Q: The target is a helix-turn-helix transcriptional regulator from Pseudomonadota: MAKSYQIDDCPVARTLDLIGERWTLLLLRDLLLHGPRRFQDFQASLPGVAPNTLSARLKTMEDNGLVRREMYSERPPRLEYVLTDKGKSLGPVVKAMREWGSKHR

The starting binder is an antibody Fv, numbered sequentially along each chain: VH: EVQLVESGGGLIQPGGSLRLSCVVSGFTVSSYDMSWIRQAPGKGLEWVSVIYISGSIYYADSVKGRFTISRDSSQNTLYLQMNSLRAEDTAVYYCARRYSYFGAWGQGTLVTVSS VL: DIQMTQSPSPLSASVGDRVTITCQASQDVALGFNWYQQKPGKAPKLLIHDIDLLAAGVPSRFSGSGSGTDFTFTISSLQPEDIATYYCQQGFNLPITFGGGTKVEIK

Co-folded model of the target and the binder:
Amino acid sequence: MAKSYQIDDCPVARTLDLIGERWTLLLLRDLLLHGPRRFQDFQASLPGVAPNTLSARLKTMEDNGLVRREMYSERPPRLEYVLTDKGKSLGPVVKAMREWGSKHR
Amino acid sequence: EVQLVESGGGLIQPGGSLRLSCVVSGFTVSSYDMSWIRQAPGKGLEWVSVIYISGSIYYADSVKGRFTISRDSSQNTLYLQMNSLRAEDTAVYYCARRYSYFGAWGQGTLVTVSS
Amino acid sequence: DIQMTQSPSPLSASVGDRVTITCQASQDVALGFNWYQQKPGKAPKLLIHDIDLLAAGVPSRFSGSGSGTDFTFTISSLQPEDIATYYCQQGFNLPITFGGGTKVEIK
Repeated sequence: MAKSYQIDDCPVARTLDLIGERWTLLLLRDLLLHGPRRFQDFQASLPGVAPNTLSARLKTMEDNGLVRREMYSERPPRLEYVLTDKGKSLGPVVKAMREWGSKHR
Repeated sequence: EVQLVESGGGLIQPGGSLRLSCVVSGFTVSSYDMSWIRQAPGKGLEWVSVIYISGSIYYADSVKGRFTISRDSSQNTLYLQMNSLRAEDTAVYYCARRYSYFGAWGQGTLVTVSS
Repeated sequence: DIQMTQSPSPLSASVGDRVTITCQASQDVALGFNWYQQKPGKAPKLLIHDIDLLAAGVPSRFSGSGSGTDFTFTISSLQPEDIATYYCQQGFNLPITFGGGTKVEIK
């Protein structure tokens, strides 16, 4: 996928290219707090998100190497989303957002 | 205003069965992740099972295949069916409401499994 | 499984002392790390969630810190009512696991 900002040598812009779409940071938050999550777990946590939007966000996160799908059941086959090491490394970013948001209500 | 009240504990012989109930008030049992946590006498806390808002269910390995978590929204109650009980299942069993942590707990019900 | 190693256990201190309890997770638990207080005969009570956020109604003498695998719980000035056992807990991955507990006693 092409990067949307096209700003040379800007680490913040590079970060936003991966996580800047609506919902993405909230999906990361859920995974950082709860670990593996199924699609319906995200729907329950984020009742305002449309299923097609959720699916698109999760695919983009997977394409960007932030999450992967793992099989947790073979009969019937069932999948869950799990943070990669790259995805987990966004923990301090999400934590800083939560700290700032708590302070600036 | 949020309350969780466990019941159904008691003395049972190994191999027996018990069903624990947790009646909740101040919220709907299906609107939160719900969990059972146990504590053997004089010991630490051990997670037993969780049922997520979505209906997804998970168990600790020590109880998998023997215990069944369920909920009934019409009675606003969480259940733990415990089969094939063993001495090591002796504990106080807590019902807890989970969001990302266990923010509300019942006072517990004692299960004693003694030969 | 993520093992949670808590120290010290037990801990004796005087009223007014700064009390520090540490907890080490065997794997990175991201933000899914919490602290509980349990008094004898009572259910556990959440004190701190998401590493360092105080639960509602919890006195400010309690604090949490840490990241990744290493976490610290602090009582800045121990009070008589703080006699309890304290547990760390990770909820990041299944199975959910607790530390072994730290019993805090008055000297």

Where do they meet?

A: The light chain covers target L32, L33 and G35 and reaches a helix bearing K88, K95 and R98. The heavy chain meets target L33, H34, R38, Q40, D41 and A44. All structures and binding effects here come from computation, not measurement.

Q: What does heavy-chain S54->H with light-chain L31->M/F92->E do?

A: S54 hydrogen-bonds to target D41, light-chain L31 lies against target L32, L33, V94 and K95, and F92 against target L32, G35, L83 and K88. The mutant comes out plainly behind the start in the prediction, with no reliable placement. Putting a charge in that largely nonpolar F92 site may be costly, though no mutation is isolated.

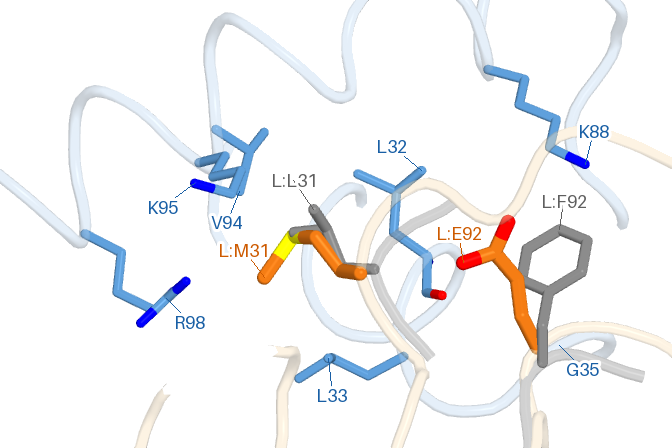
Light-chain L31->M/F92->E near target L32, L33 and K88, with old side chains gray, new ones orange and target residues blue. These views use one predicted model apiece and draw its polar contacts as dashes; the discussion ignores those that don't recur across predictions.

Q: And light-chain L53->E?

A: The leucine only grazes target R98. The prediction puts this mutant far behind, and its docking is uncertain. Another acid beside light-chain D50 and D52 may overload the loop with negative charge.

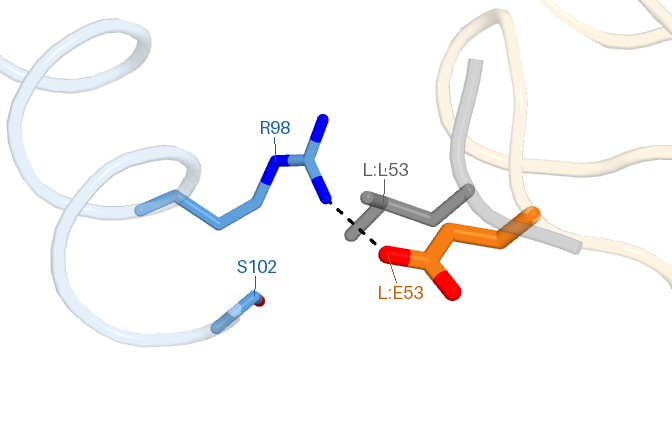
Light-chain L53->E beside target R98 and S102.

Q: What about light-chain D52->S?

A: D52 forms a salt bridge with target K95 but also sits near target E99. The mutant falls far behind, with no dependable model of the complex. Losing the partner for K95 probably outweighs any relief from repulsion.

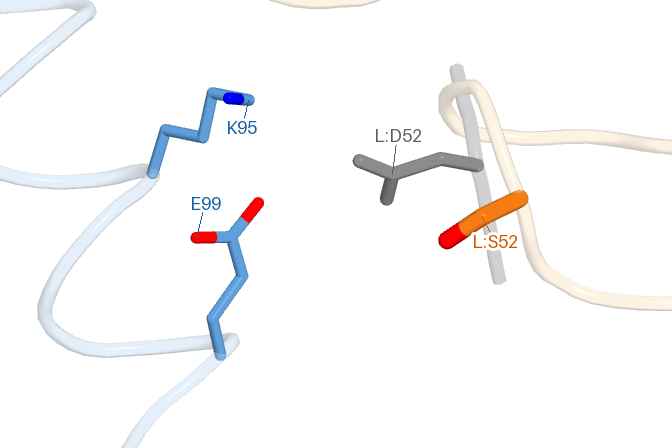
Light-chain D52->S beside target K95 and E99.

Q: How does heavy-chain S54->A/S100->F with light-chain G91->Q fare?

A: S54 touches target Q40 and bonds to D41, S100 rests on target L33, and light-chain G91 skims target L33 and H34. This mutant comes out plainly ahead in the prediction and becomes the running best.

A54 keeps only the Q40 contact, F100 spreads over target R29, L33 and H34, and Q91 hydrogen-bonds to the target L33 backbone. Heavy-chain R98 now leans on target H34, while heavy-chain Y58 loses its bond to target R38. Filling space around L33 likely helps, but the credit cannot be divided.

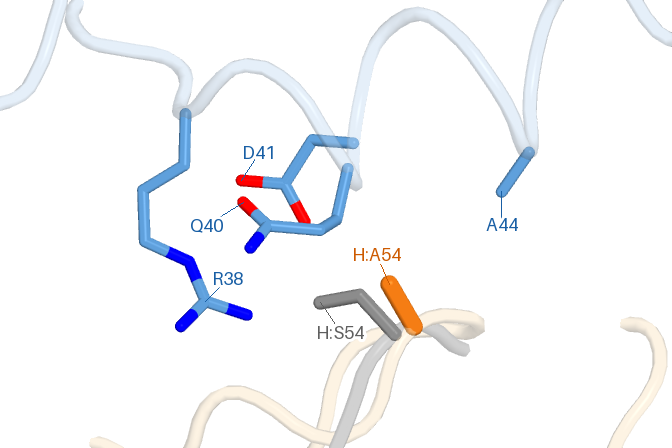
Heavy-chain S54->A among target R38, Q40, D41 and A44.

Q: What happens with heavy-chain G55->S?

A: G55 has no lasting contact with the target. The prediction is about level, so the running best stays. Serine makes no steady contact either, which probably explains the tie.

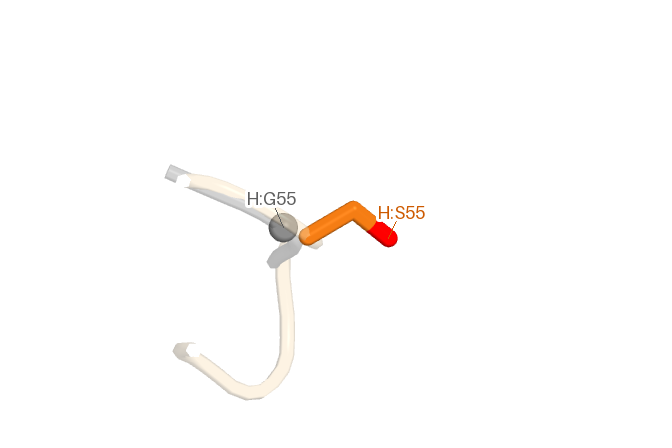
Heavy-chain G55->S, with no target residue close enough to draw.

Q: And heavy-chain G55->N/R98->G with light-chain A30->Q?

A: G55 is clear of the target, heavy-chain R98 lies on target H34 near the like-charged R37, and A30 sits against target L32. The mutant lands far behind, without a trustworthy placement. Lost H34 contact or crowding at position 30 could each contribute.

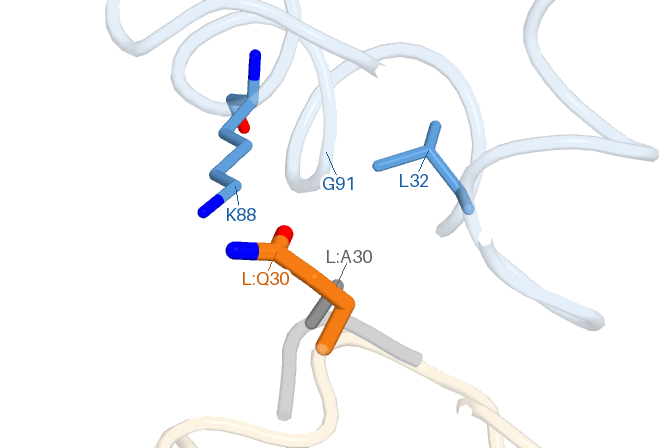
Light-chain A30->Q near target L32, K88 and G91.

Q: What does light-chain D50->V do?

A: D50 rests against target R98 and forms a salt bridge with it. In the prediction the mutant comes out plainly ahead, making it the running best. Valine contacts target L33, suggesting that nonpolar packing is worth more here than a charge pair that is costly to shield from water.

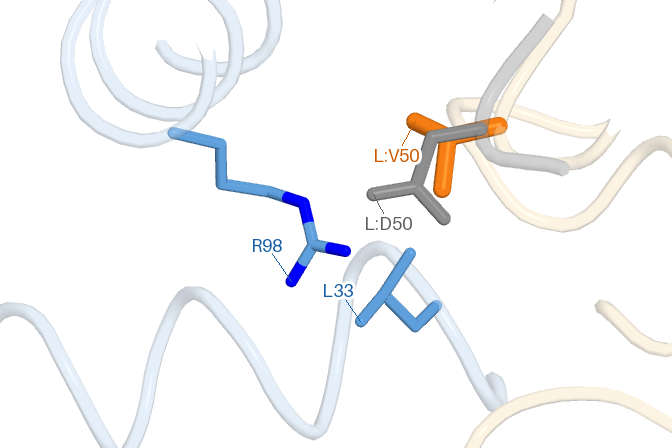
Light-chain D50->V beside target L33 and R98.

Q: What about light-chain A30->I?

A: The alanine touches target L32. This mutant trails far behind. Isoleucine reaches target K88 as well, but the backbone hydrogen bond between light-chain L31 and target L32 disappears. The extra bulk probably pries the backbones apart.

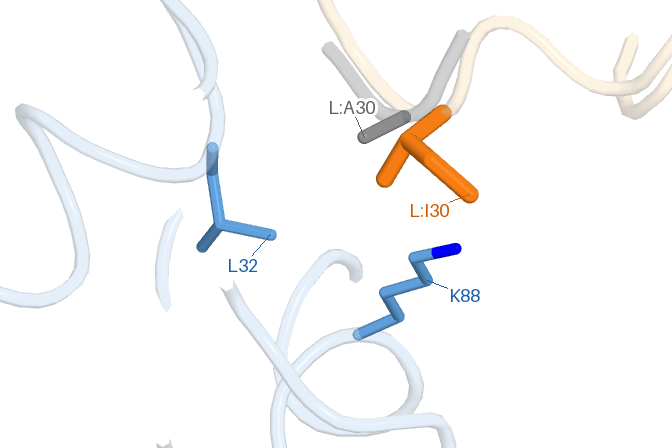
Light-chain A30->I beside target L32 and K88.

Q: And heavy-chain I53->F/A54->T?

A: I53 contacts target A44, and A54 contacts target Q40. The prediction leaves the pair far behind and gives no clear docking. Both side chains grow, so crowding against that target helix is plausible.

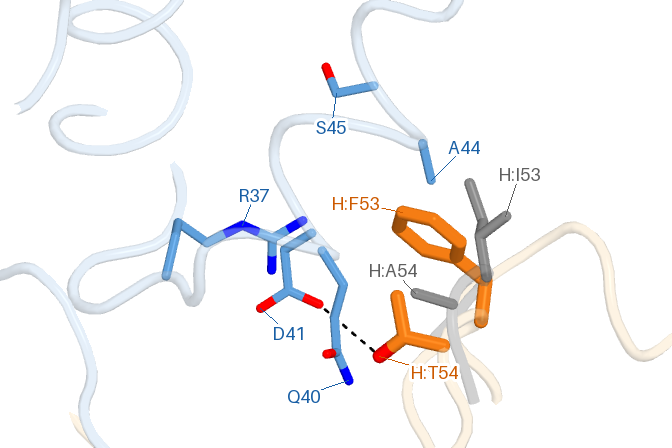
Heavy-chain I53->F/A54->T near target Q40, D41 and A44.

Q: How does heavy-chain R98->F with light-chain L31->P/F92->Y fare?

A: Heavy-chain R98 lies on target H34. Light-chain L31 bonds to the target L32 backbone and touches target V94 and K95, while F92 covers target L32, G35, L83 and K88. The mutant comes out far behind, its position unresolved. Proline lacks a backbone NH and may disturb the pairing, though the other mutations could matter too.

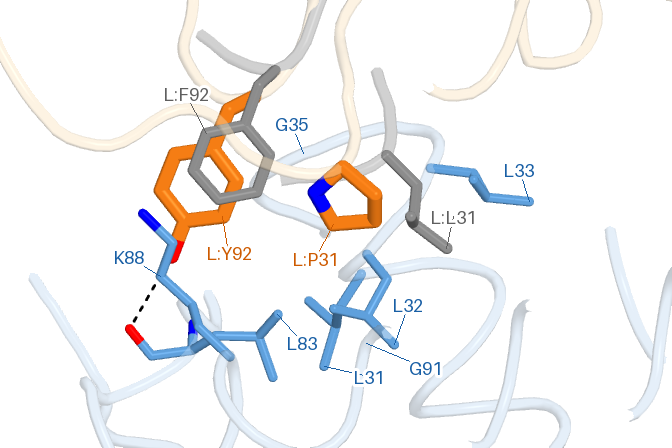
Light-chain L31->P/F92->Y near target L32, G35, L83 and K88.

Q: What happens with light-chain A30->K?

A: Again the alanine starts against target L32. Lysine ends up far behind in the prediction, with no convincing complex. Bulk is the likely problem, as with isoleucine, and nearby target K88 may add repulsion.

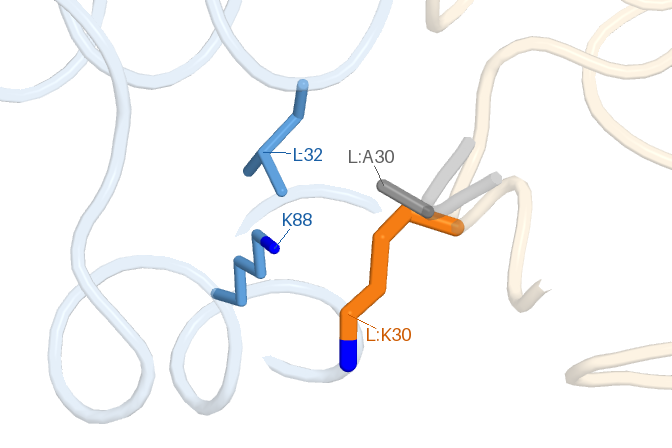
Light-chain A30->K beside target L32 and K88.

Q: And heavy-chain Y58->L?

A: Y58 now just brushes target R38. The mutant comes out far behind. Leucine brushes R38 too, heavy-chain D33 gains a salt bridge to target R37, and light-chain L31 gains contact with target L33. These contacts do not explain the drop.

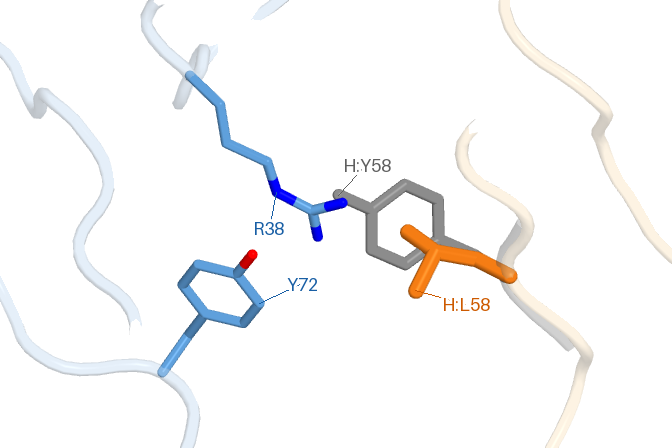
Heavy-chain Y58->L near target R38 and Y72.

Q: What does light-chain D52->S/L53->E do?

A: D52 pairs with target K95 close to E99, and L53 grazes target R98 and E99. The pair comes out plainly ahead in the prediction and becomes the running best. S52 hydrogen-bonds to K95, and E53 forms salt bridges with target K95 and R98.

Each mutation alone fell far behind on the starting design. Together they relocate a charge instead of adding or removing one, apparently to a better spot. The background also differs, notably light-chain V50, which may leave target R98 free for E53.

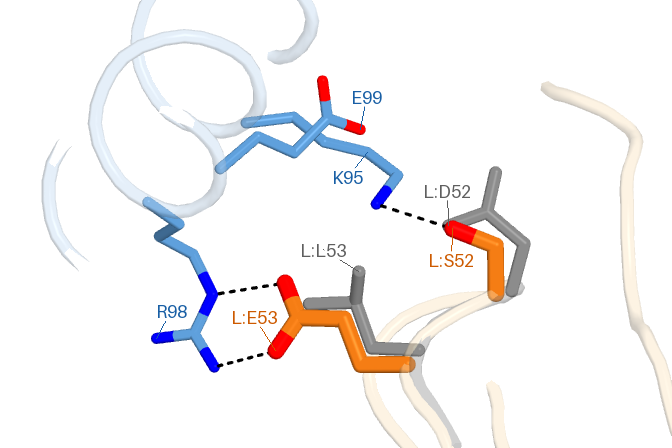
Light-chain D52->S/L53->E facing target K95, R98 and E99.

Q: What about heavy-chain S56->A?

A: S56 hydrogen-bonds to target R38. The mutant is roughly even in the prediction and is not carried forward. Alanine only skims R38, heavy-chain R98 loses its hold on target H34, and light-chain E53 loses its bridge to target K95. The serine's bond seems to add little.

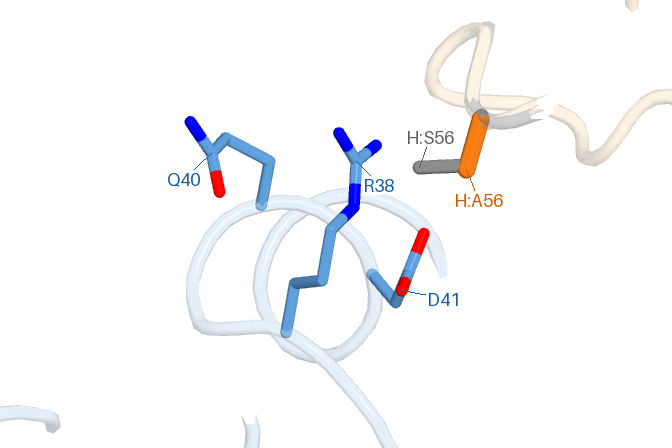
Heavy-chain S56->A near target R38, Q40 and D41.

Q: And light-chain F92->W?

A: F92 fits against target L32, G35, L83 and K88. The prediction places tryptophan plainly behind. It touches the same residues, and light-chain D28 and A30 gain contact with K88, but light-chain E53 loses its bridge to target K95. The larger ring may shift the light chain unfavorably.

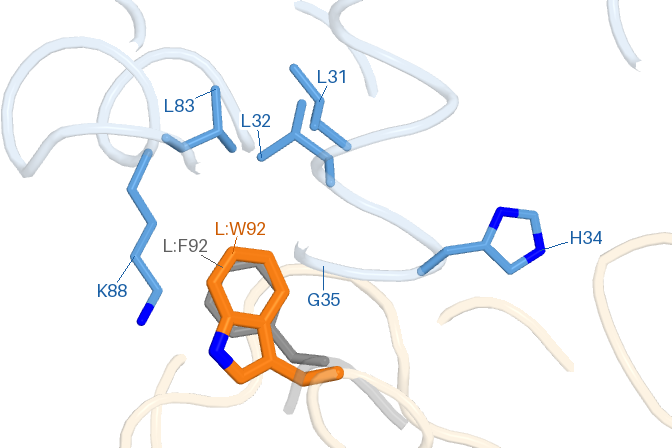
Light-chain F92->W among target L32, G35, L83 and K88.

Q: How does light-chain V50->D/E53->L/F92->Y fare?

A: V50 touches target L33 and R98 and hydrogen-bonds to K95 through its backbone. E53 bridges target K95 and R98, and F92 occupies its usual site. This mutant comes out plainly behind.

D50 regains its salt bridge to target R98 but leaves L33, and light-chain L53 lies against target E99. Y92 makes a backbone bond with target G35 but misses L83. Undoing earlier gains at 50 and 53 could explain the result, so tyrosine's own effect is unknown.

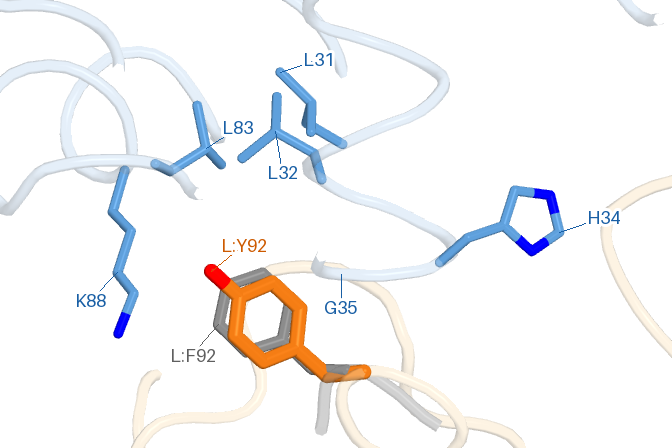
Light-chain F92->Y among target L32, G35, L83 and K88.

Q: And heavy-chain R98->K/F100->I with light-chain L31->P?

A: Heavy-chain R98 contacts target H34, and F100 covers target R29, L33 and H34. Light-chain L31 bonds to the target L32 backbone and touches target G91, V94 and K95. The mutant finishes far behind in the prediction.

K98 hardly reaches H34, I100 misses R29, and P31 loses V94 and the backbone bond. Light-chain A30 and G32 also lose their links to target L32, and E53 its bridge to K95. Heavy-chain S56, Y58 and Y99 gain contacts with target D41, E80 and H34 respectively, evidently too little to compensate. Disrupted backbone pairing is a likely cause, though proline is not isolated.

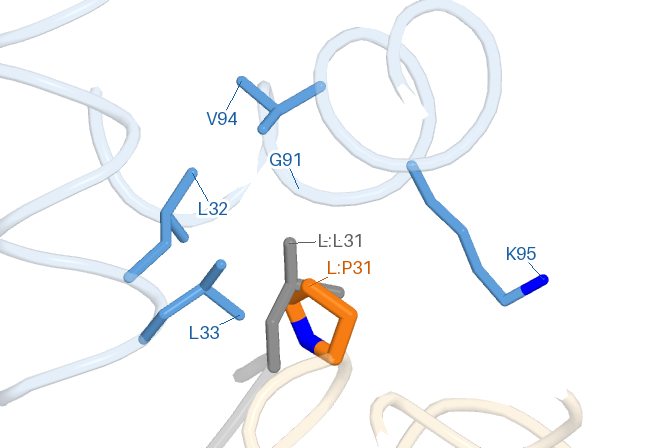
Light-chain L31->P near target L32, L33, V94 and K95.

Q: Which design is best overall?

A: The one carrying heavy-chain S54->A/S100->F and light-chain D50->V/D52->S/L53->E/G91->Q. It comes out far ahead of the start in the prediction, with a confidently modelled interface: VH: EVQLVESGGGLIQPGGSLRLSCVVSGFTVSSYDMSWIRQAPGKGLEWVSVIYIAGSIYYADSVKGRFTISRDSSQNTLYLQMNSLRAEDTAVYYCARRYFYFGAWGQGTLVTVSS VL: DIQMTQSPSPLSASVGDRVTITCQASQDVALGFNWYQQKPGKAPKLLIHVISELAAGVPSRFSGSGSGTDFTFTISSLQPEDIATYYCQQQFNLPITFGGGTKVEIK

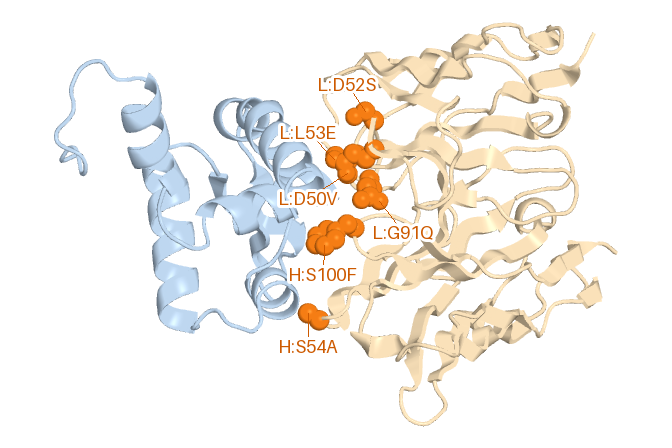
The whole final complex, with the target pale blue, the binder pale orange and side chains that differ from the start as orange spheres.

Q: What does this target want from a binder?

A: The predictions favor a close fit around target L32, L33 and H34. Light-chain L31 and G32 pair with the target L32 backbone, with small A30 beside them and phenylalanine at light-chain 92 reaching target L83. Valine at light-chain 50 covers target L33, joined by heavy-chain F100 and light-chain Q91, which were favored as a set with heavy-chain A54. Target K95 and R98 suit an acid at light-chain 53 when serine is at 52 and valine at 50.

The predictions disfavor bulk at light-chain 30, tryptophan at light-chain 92, clustered acids in the light-chain 50–53 loop and leucine in place of heavy-chain Y58. Proline at light-chain 31, replacing heavy-chain R98 and enlarging heavy-chain 53 and 54 also look risky, though that evidence comes only from combined mutations.